The target is a transcriptional regulator from the Bacteroidota/Chlorobiota group of bacteria, and the sequence shown may be only one domain of it. The binder is a nanobody, a single antibody domain of 114 residues that presents three variable loops, CDR1, CDR2 and CDR3. The structures and binding outcomes below are all computed; none has been measured in a laboratory.

Target sequence: MRLKKFNIEYGKTIFKSFSDVSRIRILNILSKKKEVSISDLEMILNFTQTKTSRHIYYLKNSGLLNSKNEDQFIFYSLREEALDIIDQIFEFLDKDDQLKKDLETYDTMYSNRELAKNKIELKTWK

Starting nanobody sequence: QVQLVESGGGLVQAEGSLRLSCLVSGDTSDYNYMGWYRQAPGKQREFVARIFSSGSTTYADSVRGRFTISKDNSKKTLYLQMGSLQPEDTAVYYCRLRNYGSYWGQGTQVTVSS

Predicted structure:
Amino acid sequence: MRLKKFNIEYGKTIFKSFSDVSRIRILNILSKKKEVSISDLEMILNFTQTKTSRHIYYLKNSGLLNSKNEDQFIFYSLREEALDIIDQIFEFLDKDDQLKKDLETYDTMYSNRELAKNKIELKTWK
Amino acid sequence: QVQLVESGGGLVQAEGSLRLSCLVSGDTSDYNYMGWYRQAPGKQREFVARIFSSGSTTYADSVRGRFTISKDNSKKTLYLQMGSLQPEDTAVYYCRLRNYGSYWGQGTQVTVSS
């Protein structure tokens, strides 16, 4: 089916997902980055594991997330049909300082992780 | 500021191919993703393909397997390779860059005749 049918219940799910500041911060990262683990969200947002897991499971049970297993880690991403609607909502919030800071923190962490992987990889080959 | 200029649109027969280009100018060092969208007359703009800064890609179901999004960082250019084109692919195609804001090009017309 090419056209995704969004009904009142799906709209309600979207609005409920945005009714919590912690979930707004999680959704912002997911709308801008392809995927993220719970441990990454904990570090970026300075959340506890319990808080992060509760909100991620809320979003997954709402039908908004895909999950992918990669070795010992589970990565979450927004379902493609939900991403465009959610990203449009964030256009109203693009000037929020906390949301900007969260994305900057993500970028810094990702950059440091790539450097660490490169050092480990070179070290292994020597 | 960021500016986006699309090119490569045109008229093509069904089953044909086109390559769209999007030249990006300005500061793009902190973008989150870039993408292609399209709008047919009388319809809402729809998602076609997205490439995240990580290099990961996603596609609308209607174009998966026929279209390929890519970028050349040295040329600051986003591409859309479109193959197996059908009349329903006829639209104005827009390039988008998403960072804290959203930047759009002016669009390039693609017309697929049967």
């Amino acid at each position: 089916m090419r056209l995704k049918k969004f009904n009142i219940e799906y709209g309600k799910t979207i609005f409920k997902s945005f009714s919590d500041v912690s979930r707004i911060r999680i959704l912002n990262i997911l709308s801008k980055k392809k995927e993220v683990s719970i441990s990454d969200l904990e570090m970026i947002l300075n959340f506890t594991q319990t808080k992060t897991s509760r909100h991620i499971y809320y979003l997954k049970n709402s039908g908004l997330l895909n999950s992918k297993n990669e070795d010992q880690f589970i990565f979450y991403s927004l379902r493609e049909e939900a991403l465009d609607i959610i990203d449009q909502i964030f256009e109203f919030l693009d000037k929020d300082d906390q949301l900007k800071k969260d994305l900057e923190t993500y970028d810094t962490m990702y950059s440091n992780r790539e450097l660490a992987k490169n050092k480990i990889e070179l070290k292994t080959w020597k | 500021q960021v500016q986006l200029v699309e090119s490569g649109g045109g008229l093509v027969q069904a089953e044909g191919s086109l390559r769209l280009s999007c030249l990006v100018s300005g500061d793009t060092s902190d973008y989150n993703y870039m993408g292609w969208y399209r709008q047919a007359p009388g319809k809402q703009r729809e998602f076609v393909a997205r490439i995240f800064s990580s290099g990961s890609t996603t596609y609308a179901d209607s174009v998966r397997g026929r279209f390929t999004i890519s970028k050349d960082n040295s040329k600051k250019t986003l591409y859309l390779q479109m193959g197996s084109l059908q009349p329903e692919d006829t639209a104005v195609y827009y390039c988008r860059l998403r960072n804290y804001g959203s930047y759009w090009g002016q669009g390039t017309q693609v017309t697929v005749s049967s």

Residues are numbered sequentially along each chain as shown, not by an antibody numbering scheme.

The site on the target is mostly helical and strongly charged. One part is basic: Lys32, Lys33 and Lys34, next to Ser31. Another is acidic: Glu80, Asp84, Asp87, Glu91 and Asp94, with Leu83 among them. Leu103 adds a second greasy spot. In the starting model, the nanobody's Arg50, Arg96 and Arg98 form salt bridges with the acidic part, while Phe52 lies against the three lysines. Each trial below is compared with the current lead, which at first is the starting design.

### Trial 1: Gly101Ser

This swap is in CDR3, where Gly101 only grazes the target's Asp94. The variant is expected to be a weaker binder, and the starting design remains the current lead. Ser101 makes no steady contact with the target. So little is touched before or after that the contacts do not explain the result.

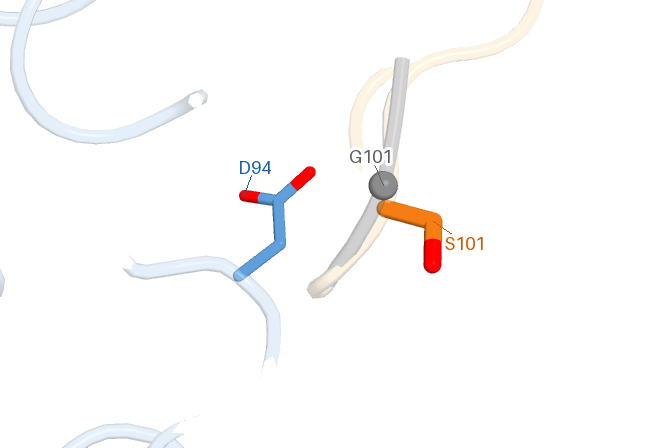
Close-up of Gly101Ser, with the old side chain in gray, the new one in orange and the target's Asp94 in blue. These views use one predicted model apiece and draw its polar contacts as dashes; the discussion ignores those that don't recur across predictions.

### Trial 2: Asn99Asp and Tyr100Gly

Two neighboring CDR3 residues change together. Asn99 lightly touches target Lys32, and Tyr100 packs against target Lys100 and Leu103. With both swaps in place, the design is expected to be a weaker binder and is not carried forward. Asp99 has no steady contact, Gly100 only brushes target Asp94, and the nanobody's Phe47 loses its packing on target Glu80. The loss of the Tyr100 ring may contribute, but the pair cannot be separated here.

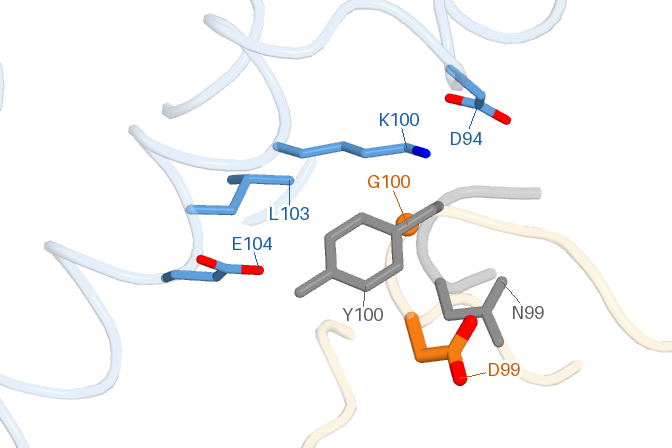
Close-up of Asn99Asp and Tyr100Gly, with the target's Asp94, Lys100, Leu103 and Glu104.

### Trial 3: Arg96Lys and Arg98Tyr

Both CDR3 arginines are replaced. Arg96 forms salt bridges with target Asp87 and Glu91. Arg98 does so with Asp87 and Asp94, and also packs on Lys32 despite the like charge. The double variant is predicted to be a weaker binder, so the current lead stands. Lys96 keeps both of its salt bridges. Tyr98 still packs on Lys32 and hydrogen-bonds to Asp94, but can form no salt bridge. Several contacts shift elsewhere, among them a new salt bridge from the nanobody's Arg50 to target Asp87. The lost charge at 98 is a plausible cause, though this pair does not prove it.

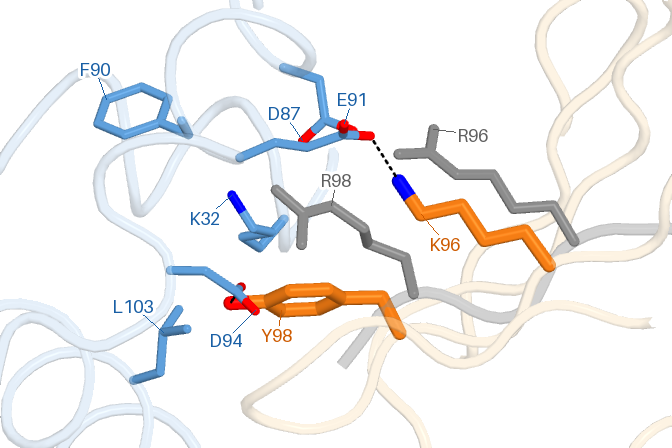
Close-up of Arg96Lys and Arg98Tyr, with the target's Lys32, Asp87, Phe90, Glu91, Asp94 and Leu103.

### Trial 4: Arg98Gln

Here position 98 changes alone, from the arginine that bridges target Asp87 and Asp94 and packs on Lys32. The result is expected to be a weaker binder, and Arg98 stays in the current lead. Gln98 keeps the packing on Lys32 and a hydrogen bond to Asp94. What it lacks is a positive charge, which probably matters beside so many acidic residues.

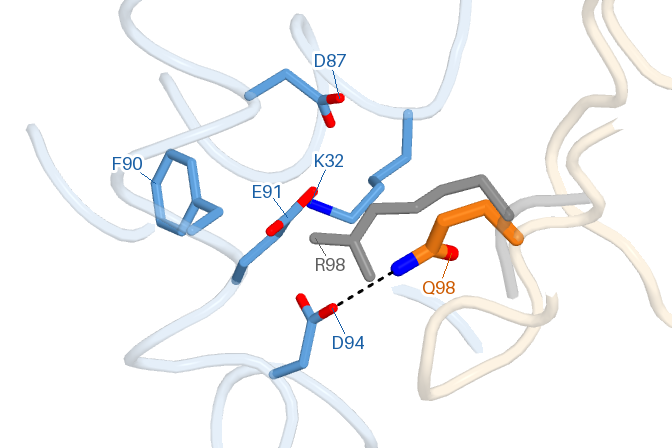
Close-up of Arg98Gln, with the target's Lys32, Asp87, Phe90, Glu91 and Asp94.

### Trial 5: Phe52Tyr

Phe52, in CDR2, packs across target Lys32, Lys33 and Lys34. The swap keeps the ring and adds a hydroxyl group. This variant is expected to be a stronger binder and becomes the current lead. Tyr52 packs on the same three lysines, so the contact list does not account for the gain. A more polar ring may simply suit this charged, water-exposed patch better.

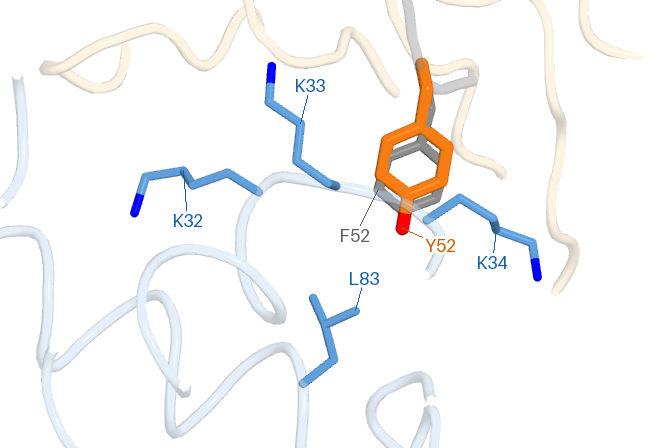
Close-up of Phe52Tyr, with the target's Lys32, Lys33, Lys34 and Leu83.

### Trial 6: Tyr33Trp and Tyr100Ser

One swap is in CDR1, the other in CDR3. Tyr33 packs on target Lys32 and hydrogen-bonds to Asp87, while Tyr100 packs on target Lys100 and Leu103. Together the swaps give what is expected to be a stronger binder, and both enter the current lead. The Trp33 side chain still packs on Lys32 and now hydrogen-bonds to the backbone of target Ser31, giving up Asp87. Ser100 only skims Asp94. The larger ring at 33 may help, but the trial does not show which swap brings the gain.

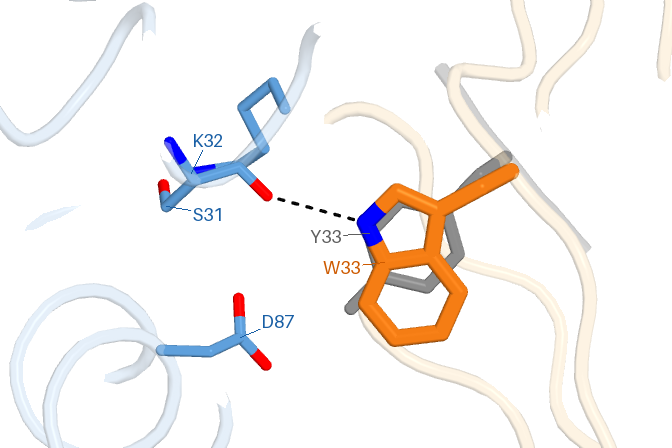
Close-up of Tyr33Trp, with the target's Ser31, Lys32 and Asp87.

### Trial 7: Tyr52Ser

Position 52 changes again, this time losing its ring. Tyr52 packs on target Lys32, Lys33 and Lys34. The variant is expected to be a far weaker binder, and Tyr52 is kept. The model no longer settles on a trustworthy bound arrangement, so there are no new contacts to describe. Serine is probably too small to cover the three lysines as the aromatic ring does.

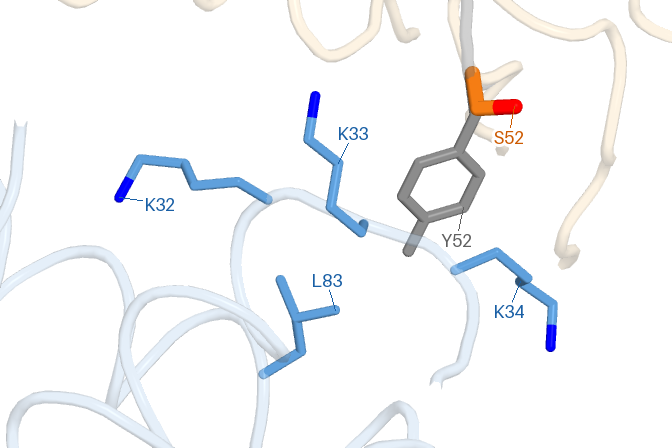
Close-up of Tyr52Ser, with the variant laid onto the earlier design's pose and the target's Lys32, Lys33, Lys34 and Leu83 shown.

### Trial 8: Ser53Glu and Arg96Lys

Ser53, in CDR2, has no steady contact with the target, and Arg96 forms salt bridges with target Asp87 and Glu91. The pair is expected to bind about as well as the current lead, which is left unchanged. Glu53 also finds no steady contact. Lys96 forms the same two salt bridges, and the nanobody's Ser102 gains a hydrogen bond to Glu91. Lysine carries the same charge as arginine, which may be why so little changes.

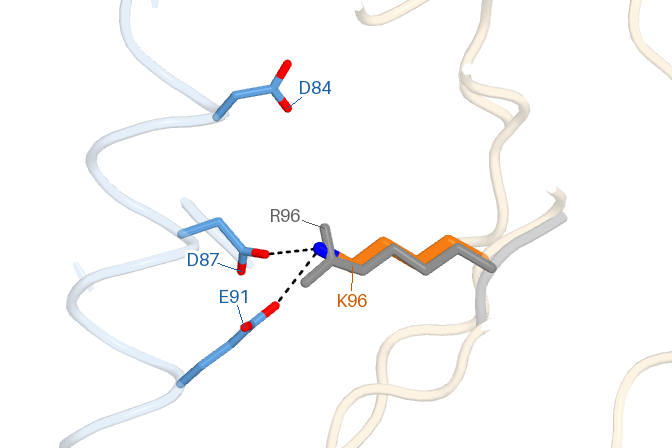
Close-up of Arg96Lys, with the target's Asp84, Asp87 and Glu91.

### Trial 9: Ser29Phe and Asn32Tyr

Both swaps are in CDR1. Ser29 has no steady contact, whereas Asn32 packs on target Lys32 and hydrogen-bonds to Lys33. The double variant is predicted to be a stronger binder and becomes the current lead. Tyr32 gives up the hydrogen bond but packs on both Lys32 and Leu103, and the nanobody's Arg96 adds a salt bridge to target Asp84. Phe29 still touches nothing steadily. The extra aromatic surface at 32 is the likelier contributor, though the two swaps are not tested apart.

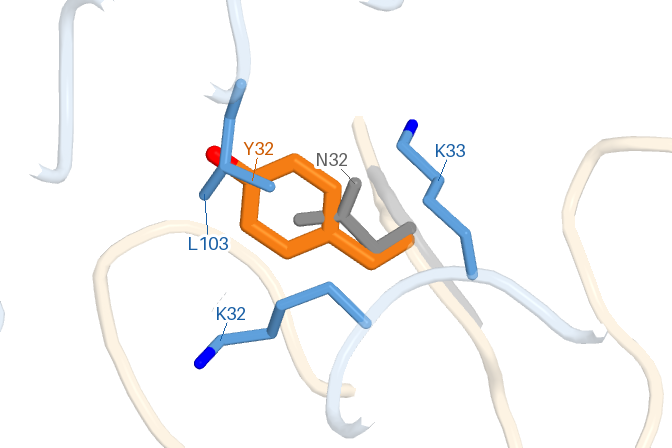
Close-up of Asn32Tyr, with the target's Lys32, Lys33 and Leu103.

### Trial 10: Tyr52Phe and Ser100Tyr

These swaps restore the starting residues at two positions. Tyr52 packs on target Lys32, Lys33 and Lys34; Ser100 barely reaches Asp94. The reversal is expected to be a weaker binder and is not adopted. Phe52 packs on the same lysines, and Tyr100 now packs on target Lys100. The result agrees with trial 5, where tyrosine at 52 is favored over phenylalanine, but the share due to position 100 stays unknown.

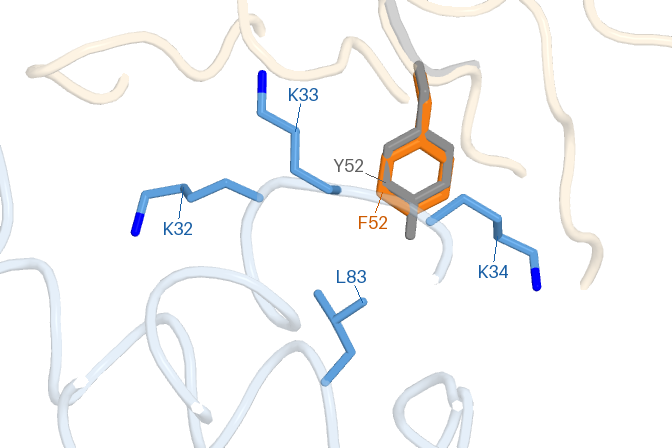
Close-up of Tyr52Phe, with the target's Lys32, Lys33, Lys34 and Leu83.

### Trial 11: Trp33Tyr and Ser102Ile

Trp33 packs on target Lys32 and hydrogen-bonds to the backbone of Ser31. Ser102, in CDR3, packs on target Glu91. With both replaced, the design is expected to be a weaker binder, and the current lead holds. The whole nanobody shifts on the target. Tyr33 now packs on Leu83 and Asp87 and hydrogen-bonds to Asp87, while Ile102 packs on Asp87, Gln88 and Glu91. In exchange, the nanobody's Arg50 loses its salt bridge with Asp84. That loss may weigh against the new contacts, but neither swap can be singled out.

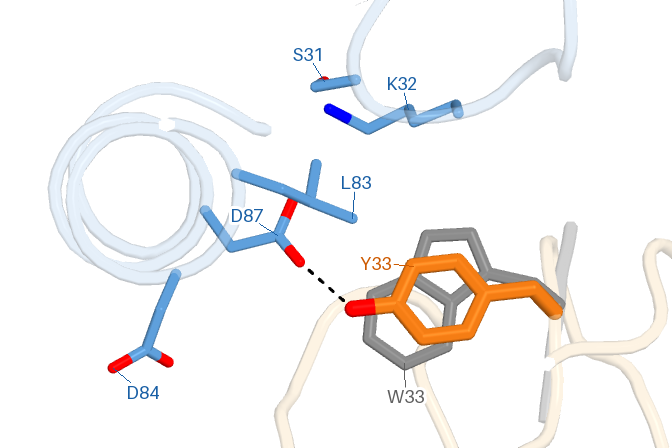
Close-up of Trp33Tyr, with the target's Ser31, Lys32, Leu83, Asp84 and Asp87.

### Trial 12: Tyr52Arg and Ser56Arg

Two arginines enter CDR2. Tyr52 packs on target Lys32, Lys33 and Lys34, and Ser56 packs on Lys34. The variant is expected to be a far weaker binder and is dropped. No dependable bound arrangement emerges, so its contacts cannot be read. Placing two positive charges beside three lysines probably causes repulsion.

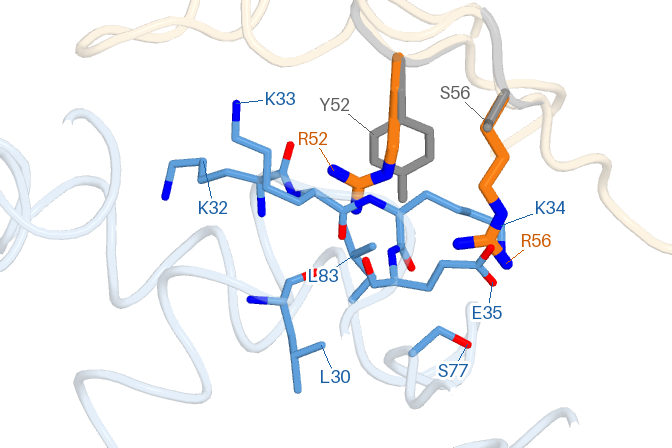
Close-up of Tyr52Arg and Ser56Arg, with the variant laid onto the earlier design's pose and target residues including Lys32, Lys33, Lys34 and Glu35 shown.

### Trial 13: Ser56Arg

Now the swap at 56 stands alone, replacing the serine that packs on target Lys34. It is expected to be a weaker binder, though the drop is smaller than in trial 12, and Ser56 remains. Arg56 packs on Lys34 and forms salt bridges with target Glu35 and Glu70, but it also sits near Lys68. The crowd of like charges may outweigh the new salt bridges.

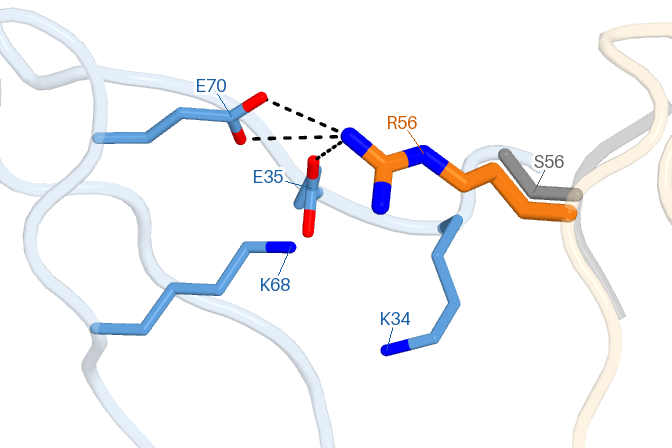
Close-up of Ser56Arg, with the target's Lys34, Glu35, Lys68 and Glu70.

### Trial 14: Arg50Gln

Arg50, in CDR2, forms salt bridges with target Glu80 and Asp84 and packs on Leu83. Without it, the design is expected to be a weaker binder, so the arginine stays. Gln50 merely grazes target Ser31. Nearby contacts rearrange: the nanobody's Trp33 gains packing on Asp87, while its Tyr37 loses a hydrogen bond to Asp84. The missing positive charge is the simplest explanation.

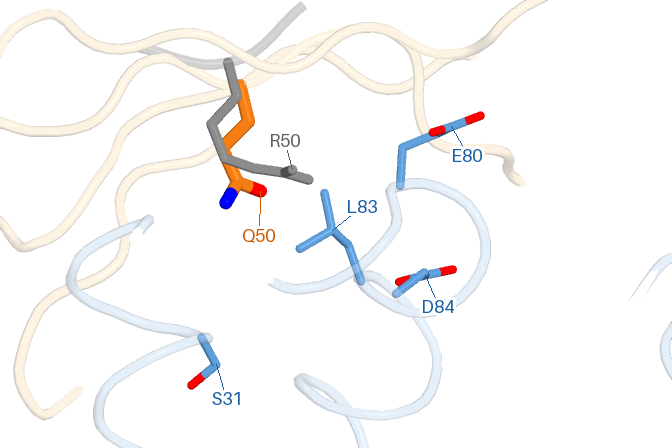
Close-up of Arg50Gln, with the target's Ser31, Glu80, Leu83 and Asp84.

### Trial 15: Tyr32Asp and Asn99Ser

Tyr32 packs on target Lys32 and Leu103, and Asn99 lightly touches Lys32. The double variant is predicted to bind about as well as the current lead, which does not change. Asp32 packs on Lys32 and forms a salt bridge with Lys33, although it lies near the like-charged Asp107. Ser99 touches Lys32 as lightly as before. The new salt bridge may make up for the lost ring.

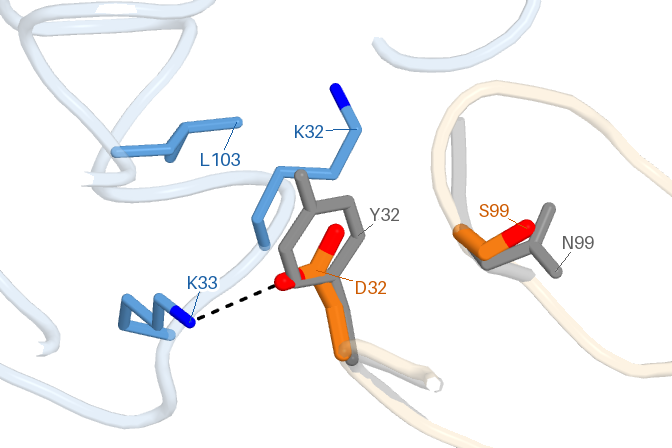
Close-up of Tyr32Asp and Asn99Ser, with the target's Lys32, Lys33 and Leu103.

### Trial 16: Tyr32Arg

The same CDR1 tyrosine, packed on target Lys32 and Leu103, gives way to arginine. This variant is expected to be a far weaker binder, and Tyr32 is retained. Arg32 keeps both packing contacts and adds a salt bridge with target Asp107, yet it sits close to Lys33. A positive charge beside the lysines is the likely problem.

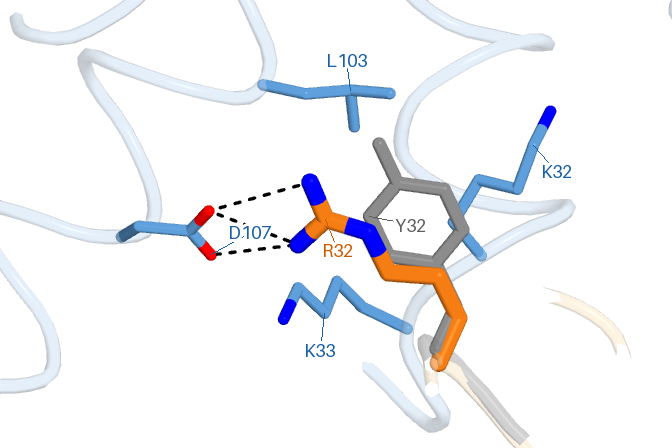
Close-up of Tyr32Arg, with the target's Lys32, Lys33, Leu103 and Asp107.

### Trial 17: Ser54Arg and Arg98Gly

Ser54, in CDR2, just reaches target Lys117. Arg98 forms salt bridges with Asp87 and Asp94 and packs on Lys32 and Asp87. The pair is expected to be a far weaker binder and is not carried forward. The model gives no reliable placement, so the contacts are silent. Removing the whole Arg98 side chain fits the loss, but Ser54Arg may add to it.

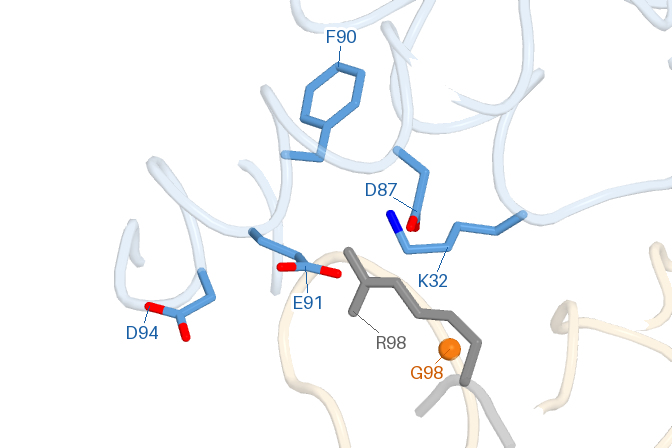
Close-up of Arg98Gly, with the target's Lys32, Asp87, Phe90, Glu91 and Asp94.

### Trial 18: Ser56Tyr and Ser102Gln

Ser56 packs on target Lys34, and Ser102 packs on target Glu91. Replacing both with larger side chains is expected to give a weaker binder, and the current lead is unchanged. Tyr56 still packs on Lys34 and Gln102 on Glu91, so the contacts offer no explanation.

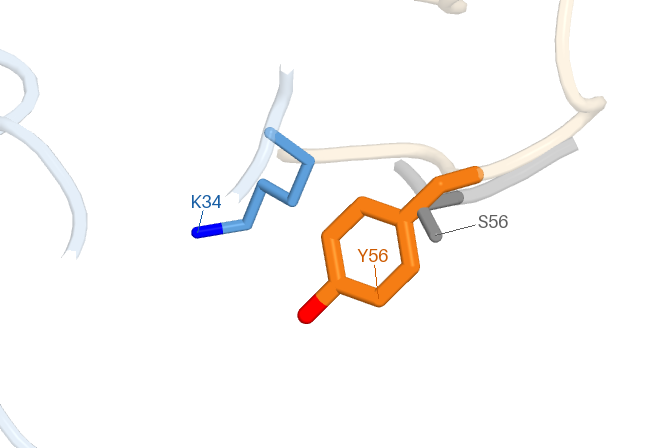
Close-up of Ser56Tyr, with the target's Lys34.

### Trial 19: Tyr52Asp

At position 52, the ring that packs on target Lys32, Lys33 and Lys34 is exchanged for a small acidic side chain. The variant is expected to be a far weaker binder, and Tyr52 stays. Asp52 hardly reaches Lys34, and the nanobody shifts: its Tyr32 moves onto target Tyr106 and Asp107, while its Tyr37 and Phe47 lose contacts with Asp84 and Glu80. A favorable charge does not seem to replace the ring's broad surface.

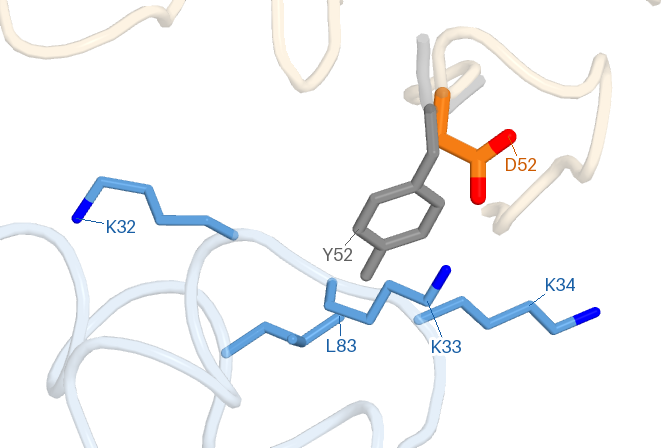
Close-up of Tyr52Asp, with the target's Lys32, Lys33, Lys34 and Leu83.

### The best design

The lead from trial 9 is the overall best. It differs from the start by Ser29Phe, Asn32Tyr, Tyr33Trp, Phe52Tyr and Tyr100Ser, and is expected to be a far stronger binder than the starting design.

Final nanobody sequence: QVQLVESGGGLVQAEGSLRLSCLVSGDTFDYYWMGWYRQAPGKQREFVARIYSSGSTTYADSVRGRFTISKDNSKKTLYLQMGSLQPEDTAVYYCRLRNSGSYWGQGTQVTVSS

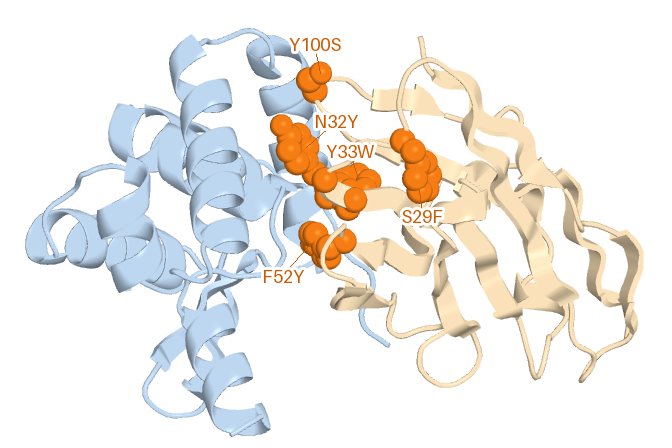
The whole final complex, with the target in pale blue, the nanobody in pale orange and the side chains that differ from the start as orange spheres.

### What this target wants from a binder

The predictions favor matching the two halves of the site separately. Against the lysines, position 52 wants an aromatic ring, with tyrosine preferred to phenylalanine; serine and aspartate there are both predicted to be very costly. Position 32 suits tyrosine, and aspartate appears tolerable, but arginine does not. Tryptophan at 33 belongs to the best design, although its benefit is never isolated.

Against the acidic residues, the predictions favor arginine at 50 and 98, where uncharged glutamine is weaker each time. Position 96 seems to need only a positive charge, since lysine keeps the salt bridges, though it is tested only alongside other swaps.

Serine is the best choice seen at 56, where arginine alone weakens predicted binding. Glycine is likewise favored over serine at 101. Positions 29, 100 and 102 change only in pairs, so their preferences remain open. Above all, the predictions advise against adding positive charge beside Lys32, Lys33 and Lys34, or removing it opposite Glu80, Asp84, Asp87 and Asp94.